The target, a GNAT family N-acetyltransferase from Psychrobacillus (possibly one domain of it): MKGEMKMQIKMLQTEEDWQAVYPLIQQLRPHLTEDRYFELLKQMPTYQGLVIMDGALKAFIGFEECHNFYNERHIFVHDFVTNENDRSKGYGEMLMEALITHAKEYQFACIALESGIQRYDAHRFYETKMGFNKWCYSFRRKVFS

The starting design, a 63-residue minibinder: MTYTDEELLEVVKEKAKEFGEVSPKTDALLFAGRLYLSLKEEGFSLDNISKARDVFYDYYIKQ

This is the structural model for those sequences.
Amino acid sequence: MKGEMKMQIKMLQTEEDWQAVYPLIQQLRPHLTEDRYFELLKQMPTYQGLVIMDGALKAFIGFEECHNFYNERHIFVHDFVTNENDRSKGYGEMLMEALITHAKEYQFACIALESGIQRYDAHRFYETKMGFNKWCYSFRRKVFS
Amino acid sequence: MTYTDEELLEVVKEKAKEFGEVSPKTDALLFAGRLYLSLKEEGFSLDNISKARDVFYDYYIKQ
């Protein structure tokens, strides 16, 4: 009798936790190999993750405490993905609400994120469901050809 | 529709009873998520849901 587990939202803490999340993160980052994933995680000691479980892993949000002169102390969301077969079931909304509650508990001033210009569904989600506003453009430049 | 903080606190308390074993204090992240989804399903505006989140936090978490 599998799938009788209670719904759970938890902060990732152990290597086993991060191992279990990799397949979901790969859905968002399809060229990310498992070896590279763990290699990068070692270089990201302040990166934190929340997941929602409902029998199985349904969504992941990865974030970091950041500081700058205009947002001050804030949370920056780097990765946010709902399992492809479980979209539009409220898991993303519940997980973002959990992050907002976490941010209030630790007195962060705001939550910020970037979303690819082509990700129209994500933009609609942030603006119409989660209360985000468009703020600025993100510009990137390669250093090496 | 506009709700007062007192009305929203009563809504939050009723959800705490409805959700049963999901404690708003000791399982706050899951409670927050379920609160959002439940209020959305009942037709609460985003503004009222945001106020409910603040009231939930103030009553169960902040103290």

The site centred on the target's helical stretch from E93 to E105, where nonpolar side chains sat among charged ones. Beside it lay the strand residues M7 to I9 and the helical residues K129 and M130. The binder met this surface with its second helix (including L29 to K40) and its third (including R53 to I61). All structures and outcomes here were predicted by computer, and none was measured.

Each round changed the baseline, the best design up to that point. Changes always refer to the binder.

## Round 1: R34K and D54I

The binder's R34 only grazed target M94, while D54 formed a salt bridge with target K104. The predicted effect of R34K with D54I was strongly negative, and the variant had no reliable docking position. Losing the salt bridge seemed the likelier cause, since lysine kept the charge at 34, but neither change was tested alone.

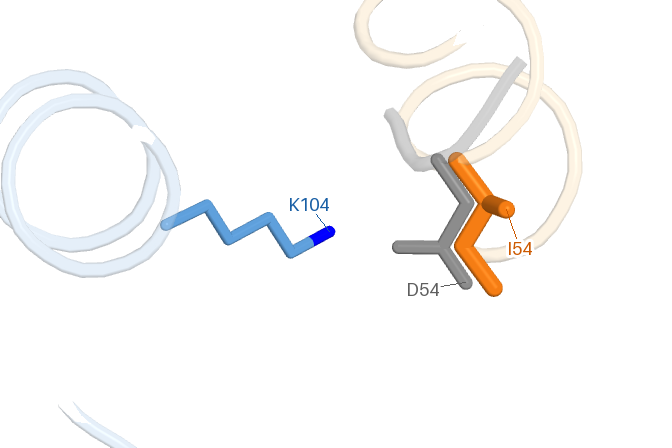
D54I beside target K104, with the old side chain gray, the new one orange and target residues blue. In every panel, a dashed line is a polar contact in that particular model; some don't hold up in repeat predictions, and the text doesn't count them.

## Round 2: T2E

T2E altered a loop residue that had no consistent contact with the target. The ranking hardly moved, and the starting design remained the baseline. The glutamate found no partner either, so its charge probably lay too far away to matter.

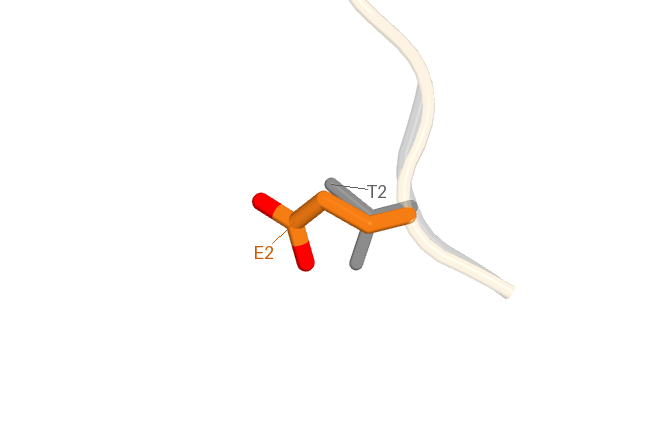
T2E, with no target residue close enough to be drawn.

## Round 3: Y57F

Y57F removed the hydroxyl from a tyrosine that lay against target K104 and E105 and hydrogen-bonded to the backbone of K104. Predicted affinity was higher, and this became the baseline. Phenylalanine kept the packing without the hydrogen bond. The ring was probably the useful part, and the hydroxyl may not have repaid the cost of shedding its water.

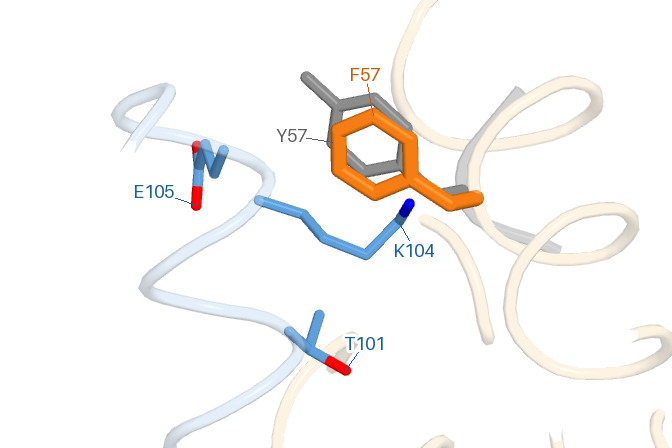
Y57F with target T101, K104 and E105.

## Round 4: A32E and R53A

The binder's A32 rested on target T101, and R53 paired with target E97 while lying along I100 and K104. With A32E and R53A, the design ranked far worse. No trustworthy complex emerged. Either change could have been responsible: one put a larger, charged group into a close contact, and the other removed a salt bridge and its packing.

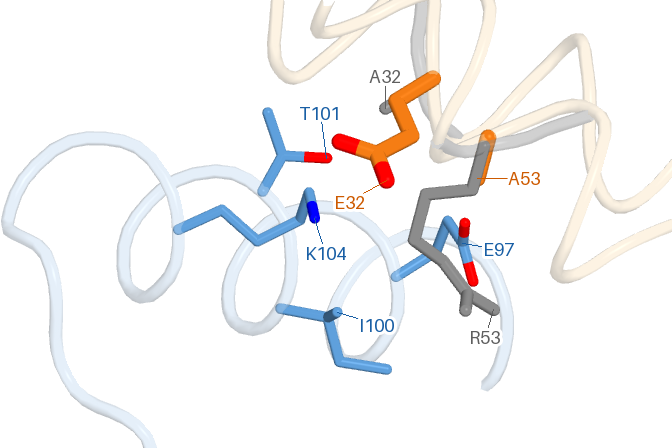
R53A and A32E, laid onto the baseline's pose, with target E97, I100, T101 and K104.

## Round 5: R34M and Y36R

R34M replaced the arginine that brushed target M94. Y36R replaced a tyrosine that contacted target E93, E97 and M130, with hydrogen bonds to E93 and the backbone of K129. The pair was predicted to bind more tightly, and both were carried forward.

The new M34 packed against target M94. R36 kept the tyrosine's packing and backbone hydrogen bond and added salt bridges to E93 and E97. A positive charge plausibly suited these two carboxylates, though the methionine may have shared the credit.

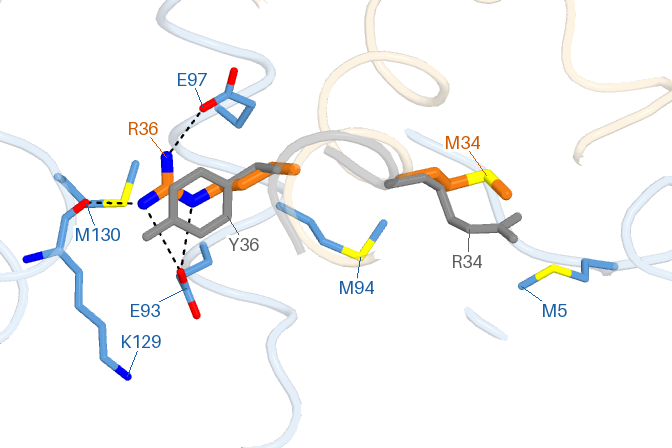
Y36R and R34M with target M5, E93, M94, E97, K129 and M130.

## Round 6: L29F

L29F enlarged a leucine nestled among target I9, A98, T101 and H102. This was expected to hurt, and it was not kept. The ring reached target L50 but lost T101, as did the binder's A32. The extra bulk may have nudged the second helix off its seat.

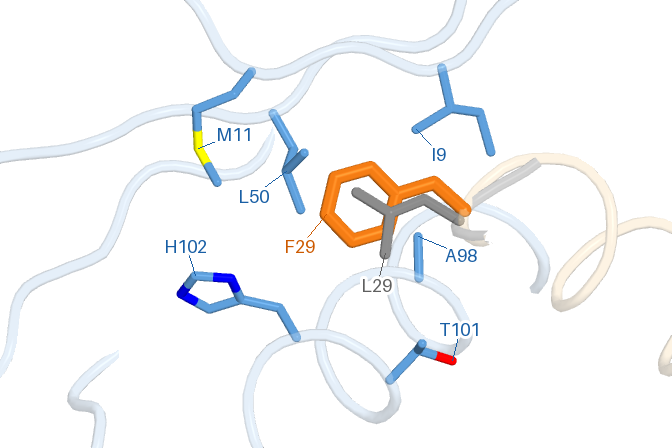
L29F with target I9, M11, L50, A98, T101 and H102.

## Round 7: G33A

G33A added a methyl group where glycine had made only glancing contact with target M94 and E97. The predicted effect was neutral, so the baseline stood. Alanine settled against M94, but the binder's L37 lost touch with target G90 and E93, perhaps cancelling the gain.

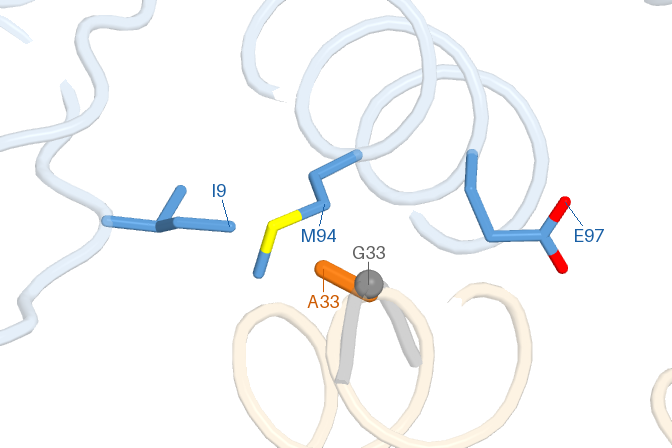
G33A with target I9, M94 and E97.

## Round 8: G33A and E41D

The same change to the lightly touching G33 came with E41D, at a position with no lasting target contact. Predicted affinity was essentially unchanged, and the pair was not adopted. The contacts shifted as in round 7, and D41 stayed clear of the target, suggesting that it added little.

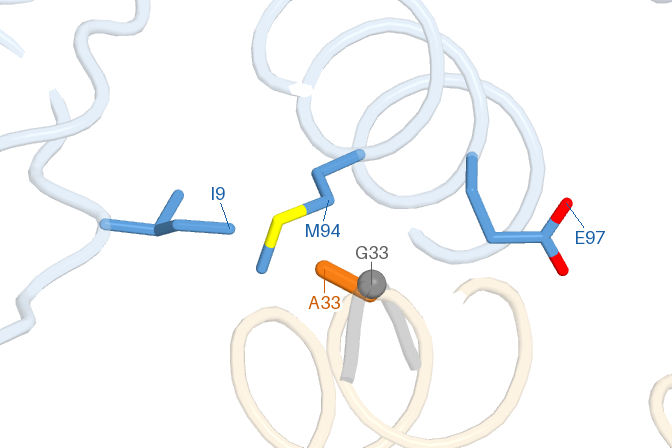
G33A with target I9, M94 and E97.

## Round 9: A32H

A32H put an imidazole ring in place of the methyl that touched target T101. The variant was predicted to bind far more weakly, and it could not be placed on the target with confidence. There was probably no room for a large side chain here, which would also fit the result with glutamate in round 4.

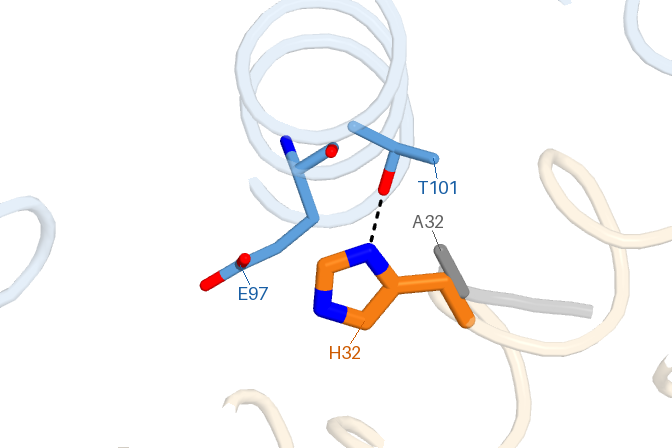
A32H with target E97 and T101.

## Round 10: E21W and K40E

E21W changed a loop residue away from the interface. K40E reversed the charge of a lysine that formed a salt bridge with target E93 but also sat near the positive K129. Together they ranked worse and were dropped.

E40 swapped the relationships, pairing with K129 while facing the like charge of E93, and W21 made no regular contact. E93 may have been the more valuable partner, although an effect of the tryptophan could not be excluded.

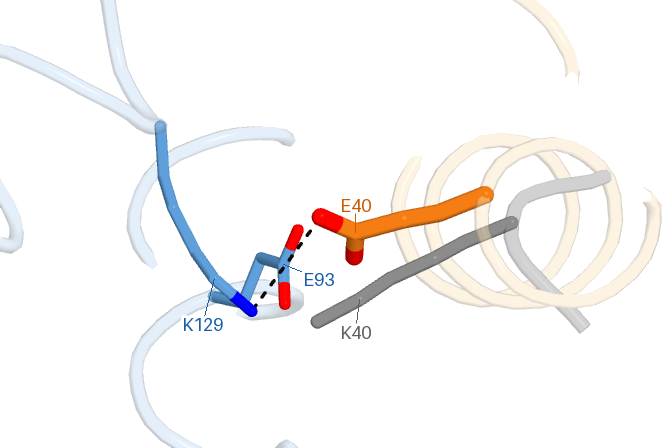
K40E with target E93 and K129.

## Round 11: R53Y

R53Y replaced the arginine that ran along target I100 and formed a salt bridge with E97. Predicted affinity was much lower. Yet the tyrosine contacted target E97, I100, T101 and K104 and hydrogen-bonded to T101. The salt bridge was gone, however, and the binder's A32 and R36 lost their packing on T101 and E93, respectively. The new contacts apparently could not compensate for the missing charge and disturbed neighbours.

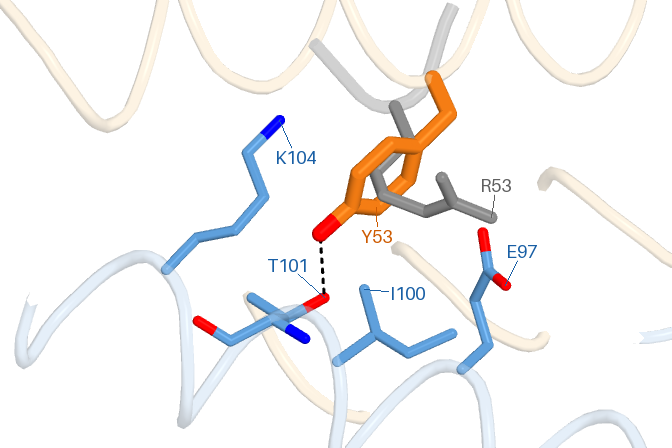
R53Y with target E97, I100, T101 and K104.

## Round 12: L37H

The binder's L37 lay over target G90, E93 and M94. L37H was expected neither to help nor to hurt, and the baseline stayed. Histidine kept only M94, and the binder's L29 lost target I9. That these losses cost so little suggested a tolerant position.

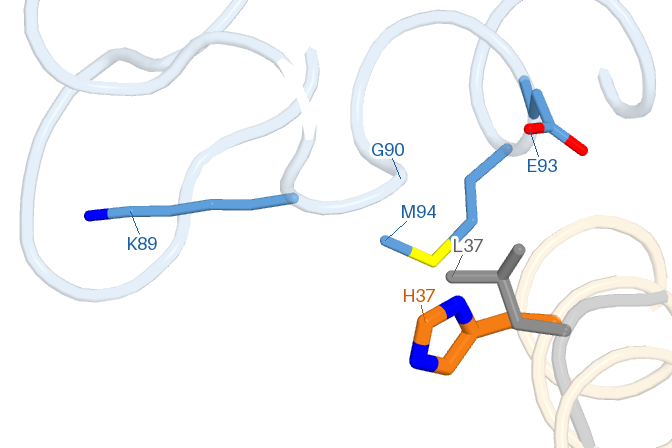
L37H with target K89, G90, E93 and M94.

## Round 13: L29A and L30Q

L29A shortened the leucine among target I9, A98, T101 and H102, and L30Q made its neighbour on target M7 and I9 polar. The predicted effect was negative by a wide margin. A29 retained only A98, while Q30 lay against Q8 and I9 and hydrogen-bonded to the backbone of M7 and I9. The binder's L37 also lost G90 and E93. Reduced hydrophobic burial was the likely cause, though this round could not divide it between the changes.

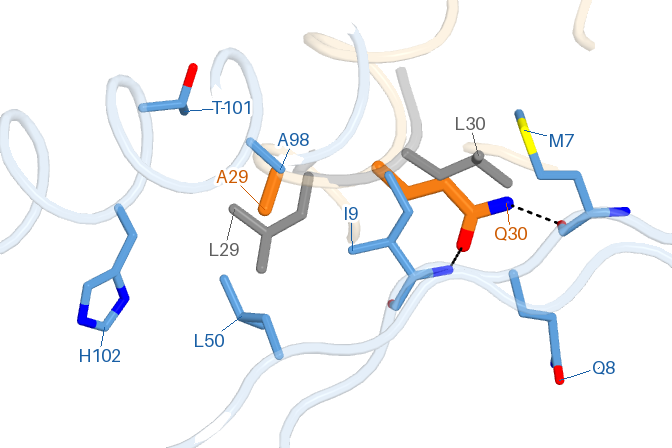
L30Q and L29A with target M7, Q8, I9, L50, A98, T101 and H102.

## Round 14: G33A, L37K, E41D and I61V

G33A and E41D returned, at positions with faint contact and no steady contact, respectively. They were joined by L37K, at the leucine over target G90, E93 and M94, and I61V, at an isoleucine touching target E105. This combination ranked better, and all four changes entered the baseline.

A33 and K37 both contacted target M94, V61 kept E105, and D41 remained unengaged. Round 8 pointed toward L37K, I61V or the combination as the source of the gain, but the contacts did not explain it. Lysine may have suited the acidic surroundings, although it formed no salt bridge.

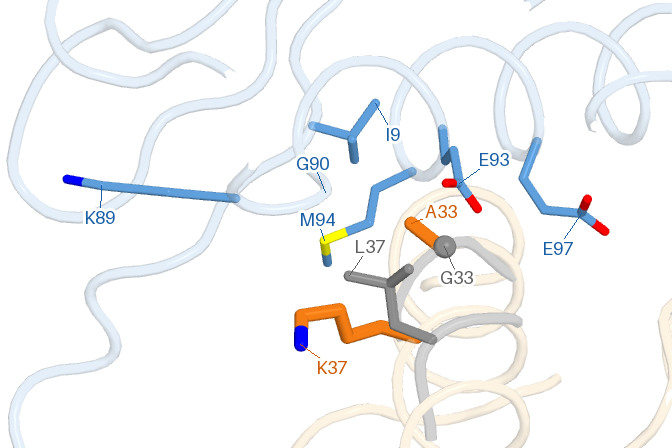
L37K and G33A with target I9, K89, G90, E93, M94 and E97.

## Round 15: L30Q

L30Q was now tried alone, on a leucine covering target M7, Q8 and I9. It was expected to hurt badly and was discarded. Glutamine touched the same residues and hydrogen-bonded to the backbone of M7. Nearby, the binder's L29 traded target T101 for L50, A33 reached I9 and M34 reached M7. A polar amide was probably a poor cover for this nonpolar patch, and it may have shifted the helix.

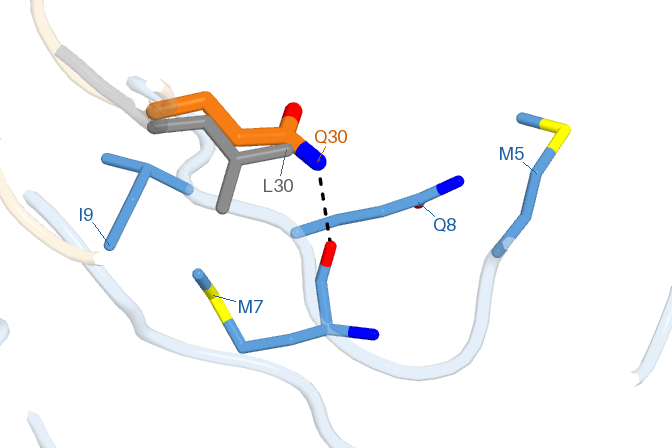
L30Q with target M5, M7, Q8 and I9.

## Round 16: V11I, K37R, F57H and V61I

V11I lay in the binder's first helix, off the interface. K37R changed the residue on target M94, F57H the ring on K104 and E105, and V61I the other contact with E105. The variant was predicted to bind more weakly, so none was retained.

R37 and I61 kept their partners, and I11 had none. H57 lost target E105, while the binder's F56 lost T101 and L30 lost Q8. The smaller, more polar ring at 57 was the natural suspect, though it was not isolated.

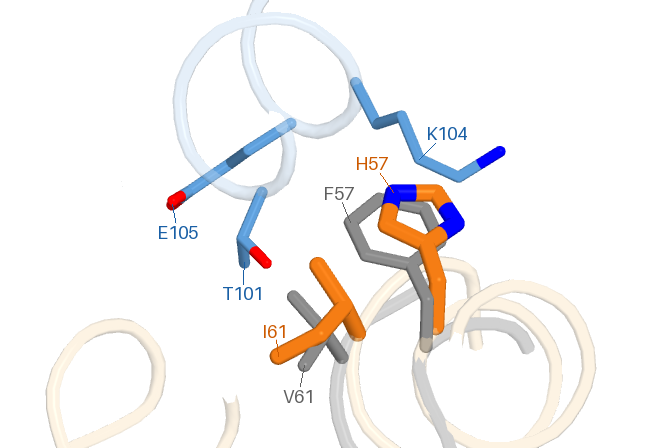
F57H and V61I with target T101, K104 and E105.

## Round 17: A33F

A33F placed a large ring where alanine sat against target M94. Predicted affinity was far lower, and no dependable binding arrangement was found. Since glycine and alanine had both been accommodated, phenylalanine most likely overfilled the gap between the helices.

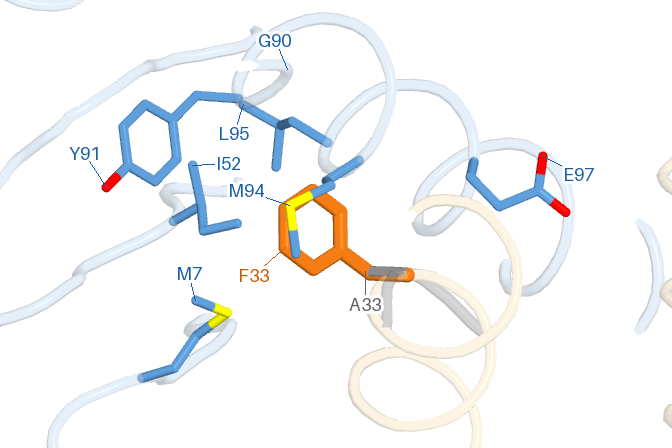
A33F, laid onto the baseline's pose, with target M7, I52, G90, Y91, M94, L95 and E97.

## The final design

The best design overall came from round 14: MTYTDEELLEVVKEKAKEFGEVSPKTDALLFAAMLRKSLKDEGFSLDNISKARDVFFDYYVKQ

It carried G33A, R34M, Y36R, L37K, E41D, Y57F and I61V. It ranked far better than the start, and its interface was predicted with confidence.

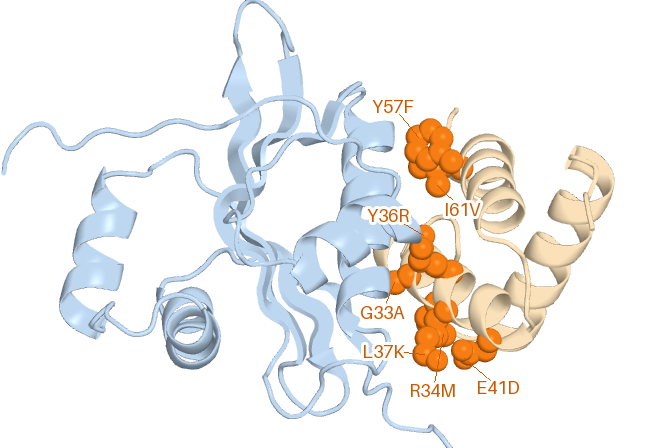
The final complex, with the target pale blue, the binder pale orange and side chains that differ from the start as orange spheres.

## What this target wants

The predictions favored leucines at binder positions 29 and 30, covering the target patch from M7 and I9 across to A98, T101 and H102. Phenylalanine at 29 ranked worse, and glutamine at 30 far worse despite its hydrogen bonding. Positions 32 and 33, against target T101 and M94, did best when small, with large side chains the thing to avoid.

The target's E93 and E97 appeared to call for positive charge, supplied by the binder's R36, K40 and R53, while binder D54 paired with target K104. Variants that removed the charge at 53 or 54, or reversed it at 40, ranked worse, although only position 53 was tested alone. At binder position 57, a nonpolar ring on target K104 and E105 was favored, flanked by F56 on T101 and V61 on E105. Position 37 was forgiving, and changes at 2 and 41 made little apparent difference. Overall, the predictions favored snug nonpolar packing and matched charges over extra bulk or additional hydrogen bonds.